The target is a CULT domain-containing protein from Spiruromorpha. Its site combines strands and loops rich in aromatic side chains, including several tryptophans, with polar and acidic groups among them.

Target sequence: MYLLWLMSCAALTIPAGSVALLCRNCGHDIVKGSALTNEKSVKAIRSYNMTILGRNQLVQVFENAVPEKFDVITASTAELRLAGKSYLADTWWPNYEWTVCVCPSCGFHLGWYFQSGNIQAKMHKSFVGLVLDYLISEEYVDLLTWVP

Starting minibinder, 85 residues: MDDERYKMSEKTKKKFLKWLEESGFSEFDPSEKEKLLKLIKEAFEGKMSLEELKKLIKEEFGRLAQAYGMFFSDVFEFIRELAEE

Predicted structure:
């Protein structure tokens, strides 16, 4: 009897729930698209919009004192490890202290955690600044494995 | 020459280097931290220009220099002030 005929080749499908940016160094899930935000800074030397995980995101460019330039996106939360102390020195968001953030799996530097210290006002805020070039979209990883 | 100014300057330099050692480099392994502090100390002593220090930090510490670049603003400002004396 022909019970084996029902095994049709599944079409290549984009995985359900492919909504994260990953650590470019190790592939660890870092941030979901739903957590991406647009925290404006007057310190950005320039900015542009980019579609990231189907969302229109503000990308802001900053330069540190070394110098080195970073294209930064922001998020309300991400899967990161805080590395060391917080600092105010040359912060890119005035009145926010920054703490280096690394991938929790491989320790690769991915960005900074910013927090305001004003807990008595309604404006106790925190967010993460992520270096765009240090991330890769889960969507592109799946598409890149598709080779005819 | 003002002896009191020299004493306060040296004390301030040592205090800043101690603060930097305790605060600024918790993610460096011990050999990287020692190397970085040596370079900064040489610049404070006038044995290295600020521009040479920036170049060496960028070339030798890559990702760590990138991660802590905002922190180095205070270091570079202090070195610049010492050079003006």
């Amino acid at each position: 009897m022909y019970l084996l005929w029902l095994m049709s080749c599944a079409a290549l499908t984009i995985p359900a729930g492919s909504v994260a940016l990953l650590c470019r160094n190790c592939g660890h899930d870092i941030v979901k698209g739903s957590a991406l935000t647009n925290e404006k800074s007057v310190k950005a030397i320039r900015s542009y919009n980019m579609t990231i995980l189907g969302r229109n995101q503000l990308v802001q460019v900053f330069e540190n004192a070394v110098p080195e330039k970073f294209d930064v996106i922001t998020a309300s939360t991400a899967e990161l490890r805080l590395a060391g102390k917080s600092y105010l020195a040359d912060t890119w968001w005035p009145n926010y202290e920054w703490t280096v953030c690394v991938c929790p799996s491989c320790g690769f530097h991915l960005g900074w955690y910013f927090q305001s210290g004003n807990i008595q006002a309604k404006m106790h805020k925190s967010f993460v600044g992520l270096v765009l070039d240090y991330l890769i979209s889960e969507e592109y990883v799946d598409l890149l494995t598709w080779v005819p | 020459m003002d002896d009191e100014r020299y004493k306060m300057s040296e004390k301030t330099k040592k205090k800043f280097l101690k603060w930097l050692e305790e605060s600024g480099f918790s993610e460096f392994d011990p050999s990287e931290k020692e190397k970085l502090l040596k370079l900064i100390k040489e610049a404070f002593e006038g044995k290295m220009s600020l521009e040479e220090l920036k170049k060496l930090i960028k070339e030798e510490f890559g990702r760590l220099a990138q991660a802590y670049g905002m922190f180095f603003s205070d270091v570079f400002e202090f070195i610049r002030e010492l050079a003006e004396e």

All structures and binding effects described here are inferred by computation, not measured. The starting binder meets the target mainly through helices 3 and 4 and the loop joining them, with further contacts from the loop carrying its Gly24 and Glu27.

## Variant 1: position 76

The mutation p.Phe76Glu replaces a helix 4 ring that rests against target Ala65 with an acidic side chain. When binding is evaluated, the change is predicted to hurt it. No reliable bound structure emerges, but a carboxylate is probably a poor substitute for a nonpolar ring beside alanine's methyl group.

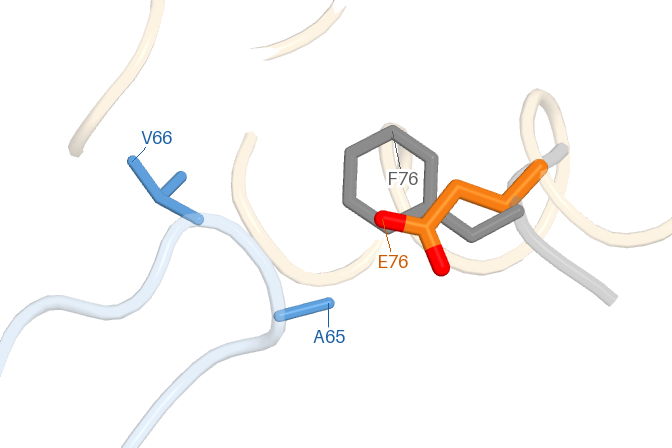
The site of p.Phe76Glu, with the old side chain in gray, the new one in orange, and target Ala65 and Val66 in blue. Throughout, dashed lines are the polar contacts of just the one model drawn; the text goes by what most predictions agree on, which may be fewer bonds.

## Variant 2: positions 25, 66 and 69

In p.Phe25Tyr/p.Gln66Ile/p.Gly69His, the most connected residue replaced is binder Gln66, which lies against target Glu68 and Phe70 and hydrogen-bonds to Asn64 and Tyr134. Binder Phe25 and Gly69 only graze the target. On a quick computational pass, the combination seems to hurt binding. The new contacts are uncertain, and either losing glutamine's amide or adding bulk at position 69 could contribute.

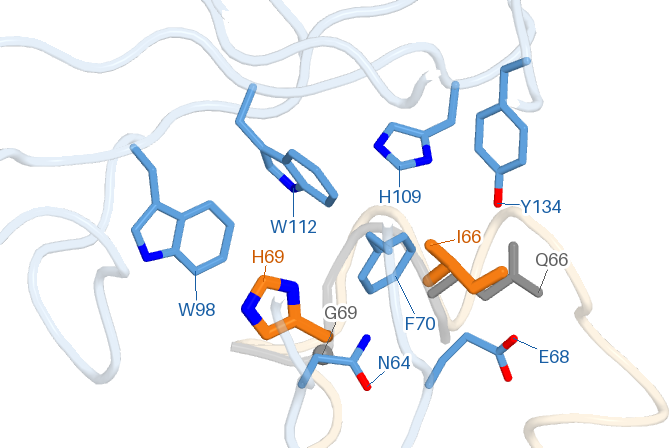
Mutations p.Gln66Ile/p.Gly69His among target residues including Asn64, Glu68, Phe70 and Tyr134.

## Variant 3: position 54

Binder Lys54, in helix 3, brushes target Ala65 and Val66. With p.Lys54Met in place, the modelled binder appears to underperform the starting design. Its placement on the target is unresolved, and lysine's faint contacts do not explain the loss.

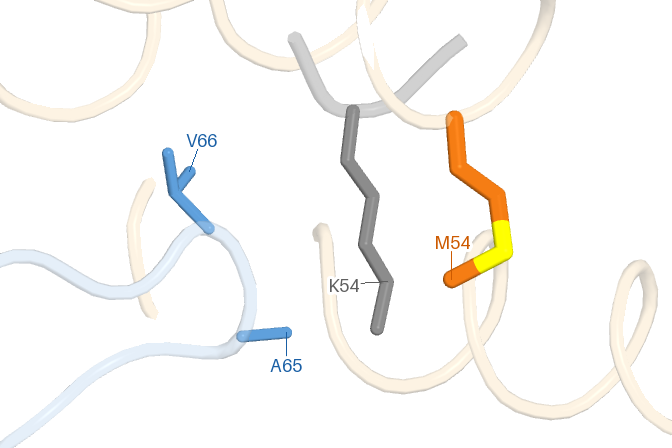
Mutation p.Lys54Met with target Ala65 and Val66.

## Variant 4: position 65

The binder's own Ala65, in helix 3, makes marginal contact with target Asn64 and Val66. Enlarging it through p.Ala65Leu seems to diminish predicted affinity. There is no dependable complex to inspect, though a branched leucine may be too bulky for this spot.

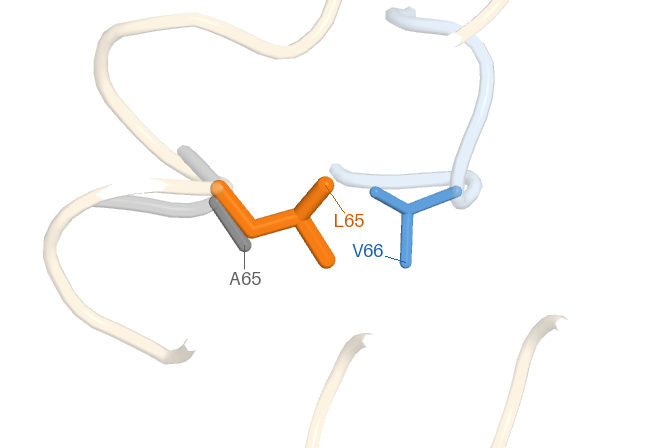
Mutation p.Ala65Leu with target Val66.

## Variant 5: positions 58, 68 and 73

Three interface residues change in p.Lys58Leu/p.Tyr68Val/p.Ser73Arg. Binder Lys58 touches target Val66, hydrogen-bonds to the Pro67 backbone and forms a salt bridge with Glu68. Binder Tyr68 covers target Trp98 and Val100, while binder Ser73 meets target Asp90. Evaluation predicts that the set hurts binding and leaves its geometry unsettled. Removing a charge pair and an aromatic ring could both be costly, but the effects cannot be separated.

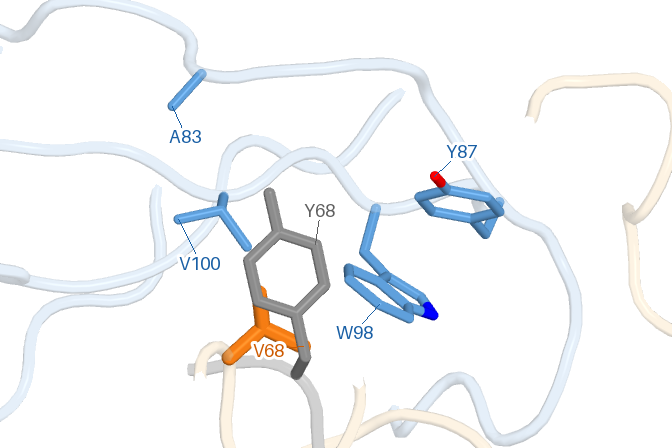
Mutation p.Tyr68Val with target Ala83, Tyr87, Trp98 and Val100.

## Variant 6: position 67

Binder Ala67, in helix 3, nestles against target Val100 and His109 while its backbone hydrogen-bonds to Trp112. A quick look at the prediction for p.Ala67His suggests weaker binding. The binder is not placed with confidence, plausibly because a space that suits a methyl group cannot hold an imidazole ring.

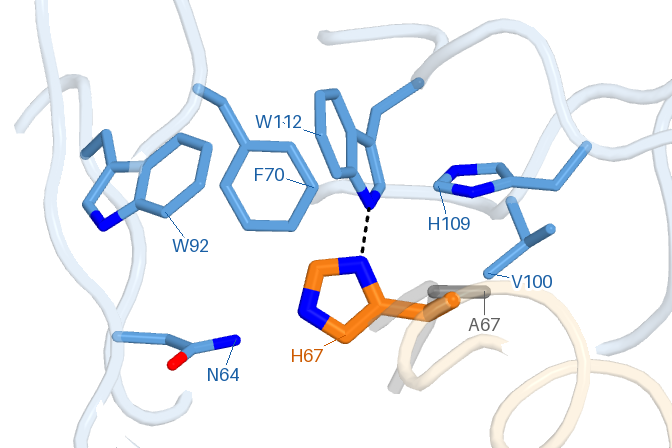
Mutation p.Ala67His among target residues including Val100, His109 and Trp112.

## Variant 7: position 24

Binder Gly24 uses its backbone to hydrogen-bond to target Tyr87. Carrying p.Gly24Val, the binder is predicted to fall behind the starting design. No clear binding mode results. Valine branches close to the backbone and may restrict the loop's shape or crowd the tyrosine.

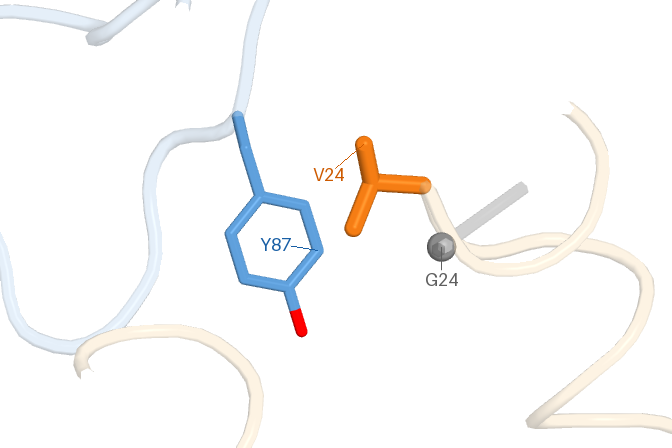
Mutation p.Gly24Val with target Tyr87.

## Variant 8: positions 65 and 68

The pair p.Ala65Pro/p.Tyr68Glu alters the alanine near target Asn64 and Val66 and the tyrosine lying on target Trp98 and Val100. It seems to lower computed affinity, and the interface cannot be modelled reliably. Proline may distort helix 3, and glutamate would bring charge to a nonpolar patch. Either could account for the result.

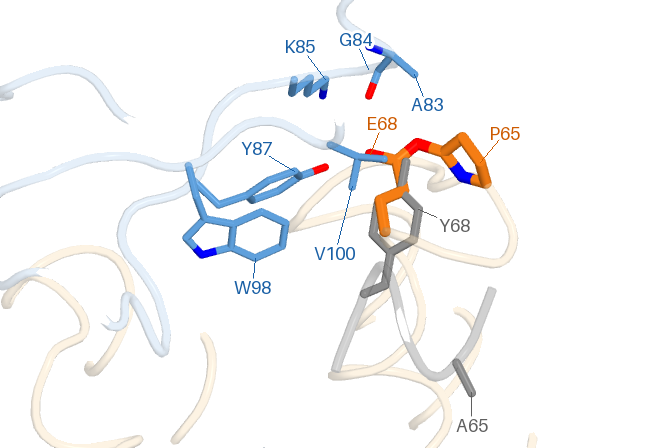
Mutations p.Ala65Pro/p.Tyr68Glu with target residues including Tyr87, Trp98 and Val100.

## Variant 9: positions 27, 58 and 67

Next, p.Glu27Gly/p.Lys58Arg/p.Ala67Val replaces the glutamate touching target Ala83, the lysine paired with target Glu68, and the alanine against target Val100 and His109. Binding is evaluated for the trio, which is predicted to hurt it. No trustworthy structure is obtained. Crowding at position 67 would agree with variant 6, although valine is not tested alone.

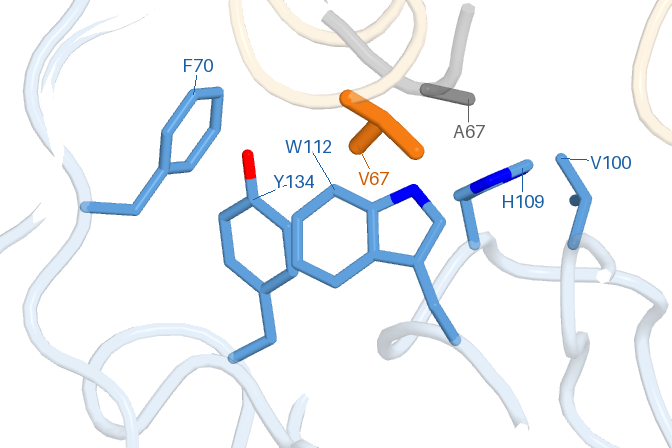
Mutation p.Ala67Val among target residues including Val100, His109 and Trp112.

## Variant 10: position 65

Still on the starting design, p.Ala65Ser adds a hydroxyl to the alanine that skims target Asn64 and Val66. At first pass, it seems to help predicted binding. Serine hydrogen-bonds to target Glu68, rests on Val66 and bonds to Asn64 through its backbone. Binder Gln66 gains a backbone hydrogen bond to target Glu68, while binder Lys58 loses its salt bridge there. A small polar group apparently suits a spot where leucine does not. This becomes the best design so far.

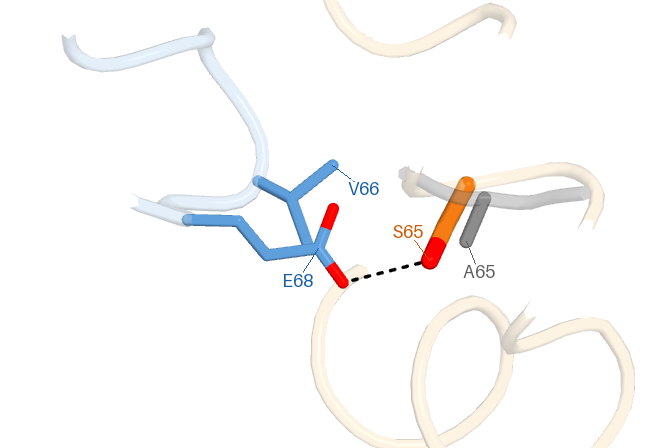
Mutation p.Ala65Ser with target Val66 and Glu68.

## Variant 11: position 66

Binder Gln66 now touches target Phe70 and hydrogen-bonds to Tyr134 and, through its backbone, to Glu68. With p.Gln66Lys in place, the binder is predicted to outbind the best design so far by a wide margin. Lysine gives up those hydrogen bonds and lies along target Glu68 and Phe70. Binder Lys58 and Ser65 also settle against target Glu68, and binder Glu27 against target Gly84. Lysine probably suits both neighbors, offering a hydrocarbon stem to the ring and a positive charge to the acid. The mutation is kept.

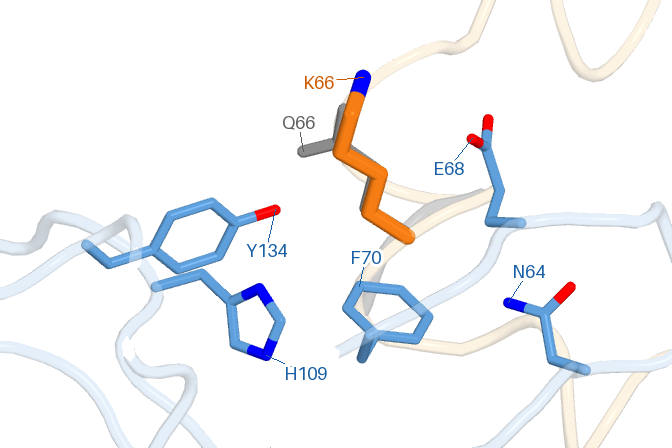
Mutation p.Gln66Lys with target residues including Glu68, Phe70 and Tyr134.

## Variant 12: positions 24, 69 and 74

Three lightly engaged residues change in p.Gly24Ala/p.Gly69Ser/p.Asp74Ala. Binder Gly24 now only grazes target Lys85 and Tyr87, Gly69 skirts target Asn64 through Val66, and Asp74 brushes target Ala89. The set seems to enhance predicted affinity.

Binder Ala24 leans on target Tyr87, Ser69 hydrogen-bonds to target Asn64 and touches Trp92, and Ala74 meets target Asp90 with a backbone hydrogen bond. Binder Glu27 gains hydrogen bonds to target Tyr87 and the Lys85 backbone, although binder Ser65 loses some packing and Tyr68 loses a hydrogen bond to the target Ala83 backbone. Small replacements for glycine may fill gaps without crowding, and removing aspartate may ease repulsion from target Asp90. None can be credited alone, and all three carry forward.

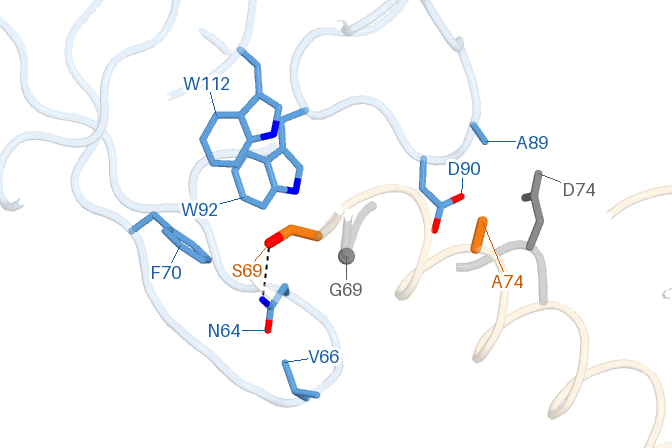
Mutations p.Gly69Ser/p.Asp74Ala with target residues including Asn64, Asp90 and Trp92.

## Variant 13: positions 71 and 76

In helix 4, p.Phe71Leu/p.Phe76Trp removes the ring against target Trp98 and enlarges the one against target Ala65. On evaluation, the pair is predicted to hurt binding severely, and no convincing complex forms in the model. Lost aromatic contact, an oversized indole, or both may be responsible.

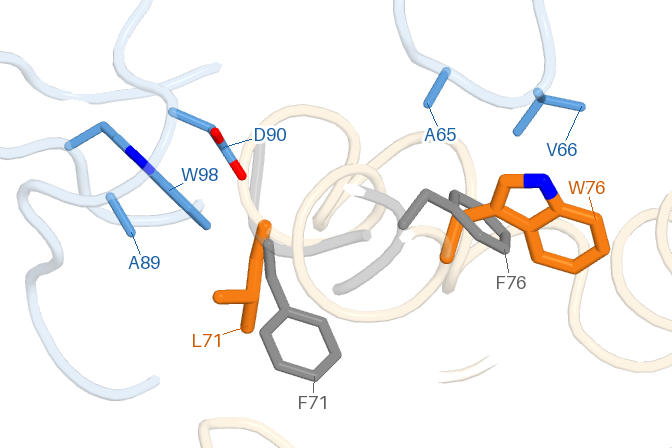
Mutations p.Phe71Leu/p.Phe76Trp with target residues including Ala65 and Trp98.

## Variant 14: position 73

Binder Ser73, in helix 4, hydrogen-bonds to the backbone of target Ala65 and touches Asp90. On a quick reading of the prediction, p.Ser73Thr seems binding-neutral. Threonine retains both interactions and adds packing against target Ala65, suggesting that the shared hydroxyl matters more than the extra methyl. Serine stays.

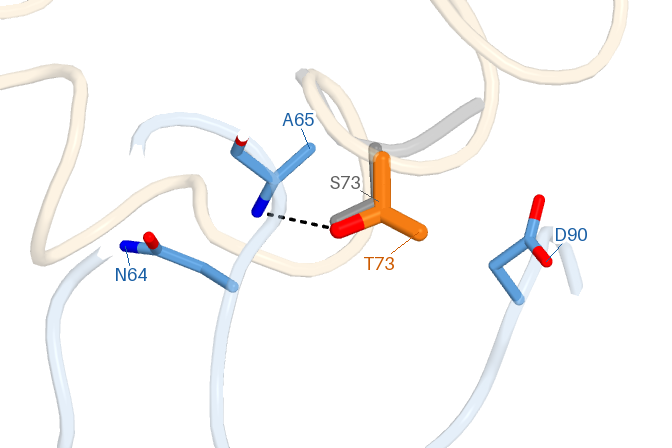
Mutation p.Ser73Thr with target Asn64, Ala65 and Asp90.

## Variant 15: position 71

Binder Phe71 sets its ring against target Trp98. With p.Phe71Gln, the modelled binder appears to fall far short of the best design so far. Glutamine still reaches the tryptophan, but binder Lys66 loses a salt bridge it has by now formed with target Glu68, and binder Ala74 loses its packing against target Asp90. A flexible polar amide probably complements the indole poorly and may unsettle the wider interface.

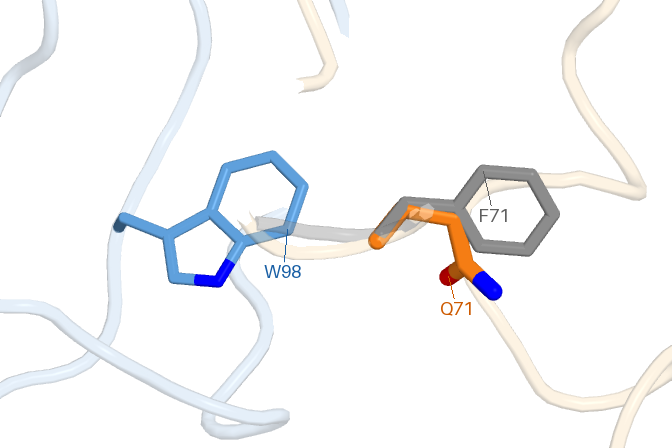
Mutation p.Phe71Gln with target Trp98.

## Variant 16: positions 23 and 69

Two serines give way to rings in p.Ser23Trp/p.Ser69His. Binder Ser23 hardly reaches target Tyr87, whereas Ser69 sits against target Asn64 and Trp92, hydrogen-bonding to the former. The pair seems to diminish predicted affinity sharply, leaving the bound arrangement undefined. Both variants containing His69 fare poorly, which hints at limited room, but neither isolates it.

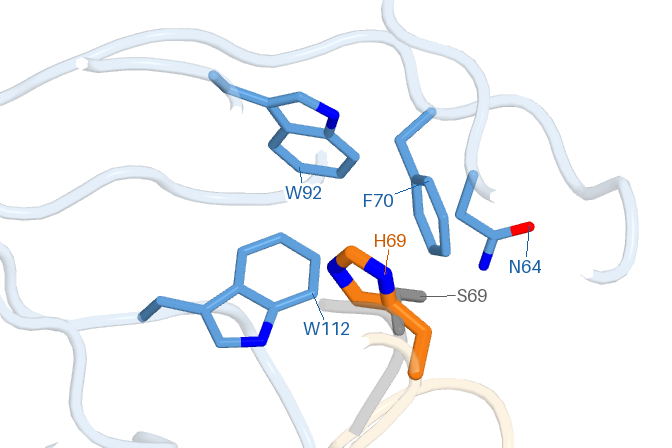
Mutation p.Ser69His with target Asn64, Phe70, Trp92 and Trp112.

## Variant 17: positions 12 and 77

The pair p.Thr12Gly/p.Glu77Arg changes a helix 1 threonine with no lasting target contact and a helix 4 glutamate at the fringe of target Asp90. Evaluation predicts that it helps binding. Binder Arg77 lies against target Asp90 and forms a salt bridge with it, while Gly12 remains unengaged. Binder Lys54 gains contact with target Val66, and binder Ala74 loses its backbone hydrogen bond. Turning repulsion into attraction is the likeliest explanation, though a role for Gly12 cannot be excluded. Both mutations are kept.

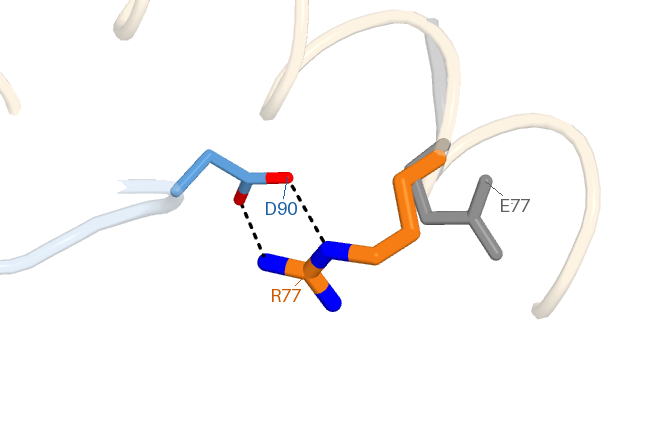
Mutation p.Glu77Arg with target Asp90.

## Variant 18: position 72

Binder Phe72, in helix 4, makes only glancing contact with target Ala65 and Val66. A quick computational pass on p.Phe72Tyr suggests that it hurts binding badly. Tyrosine holds no steady target contact, and the salt bridge from binder Lys66 to target Glu68 disappears. The local contacts do not explain so large a loss, though the hydroxyl might disturb the binder's own packing.

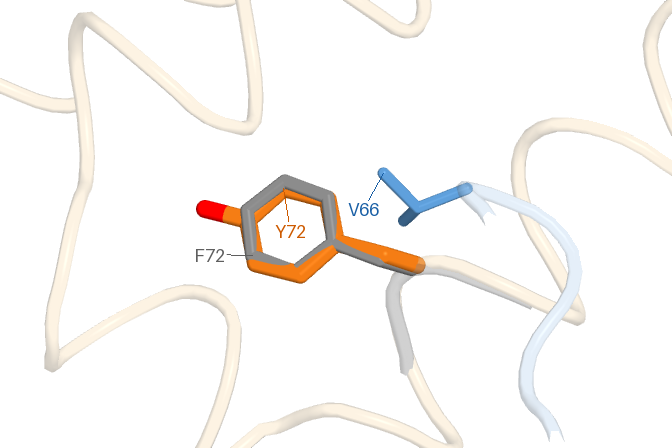
Mutation p.Phe72Tyr with target Val66.

## Variant 19: positions 22, 23 and 27

Binder Glu22 and Ser23 skim target Tyr87, while binder Glu27 rests on target Gly84, Lys85 and Tyr87, hydrogen-bonding to the latter two. With p.Glu22Pro/p.Ser23Met/p.Glu27Phe in place, the binder is predicted to greatly underperform the best design so far. Binder Met23 and Phe27 both meet target Tyr87, and Pro22 stays marginal. However, the glutamate's hydrogen bonds vanish, and binder Ala24 and Arg77 lose packing against the target. The new nonpolar contacts may not repay those losses, and proline may also distort helix 1.

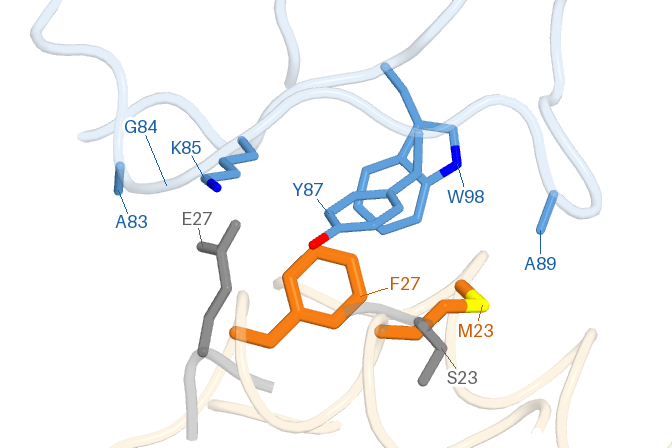
Mutations p.Ser23Met/p.Glu27Phe with target residues including Gly84, Lys85 and Tyr87.

## What this target wants from a binder

The best design overall is variant 17, which carries p.Thr12Gly/p.Gly24Ala/p.Ala65Ser/p.Gln66Lys/p.Gly69Ser/p.Asp74Ala/p.Glu77Arg. It is predicted to bind far better than the start, with a confidently modelled interface.

Final sequence: MDDERYKMSEKGKKKFLKWLEESAFSEFDPSEKEKLLKLIKEAFEGKMSLEELKKLIKEEFGRLSKAYSMFFSAVFRFIRELAEE

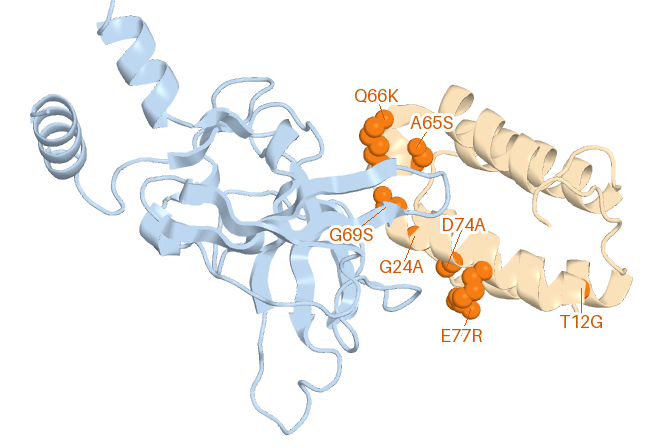
The whole final complex, with the target in pale blue, the binder in pale orange, and side chains that differ from the start as orange spheres.

The predictions favor a nonpolar center. Binder Met70, never varied, lies among target Trp92, Trp98, Trp112 and Phe114. Aromatic rings at binder positions 68 and 71 cover target Trp98, and binder Phe76 rests on target Ala65. Between these larger residues, small ones are favored: alanine at 67, and hydroxyl-bearing side chains at 65, 69 and 73, which hydrogen-bond to target Glu68, Asn64 and the Ala65 backbone, respectively.

Around that center, the predictions favor positive charges facing the target's acids, with binder Lys66 at target Glu68, and binder Arg77 and a neutral Ala74 at target Asp90. The target loop around Tyr87 appears well served by binder Ala24 and a hydrogen-bonding Glu27.

The predictions argue against bulk at binder positions 24, 65, 67 and possibly 69, and against polar replacements for Phe71 or Phe76. They also favor keeping Lys54 and Phe72, a reminder that a residue with little apparent target contact is not necessarily free to change.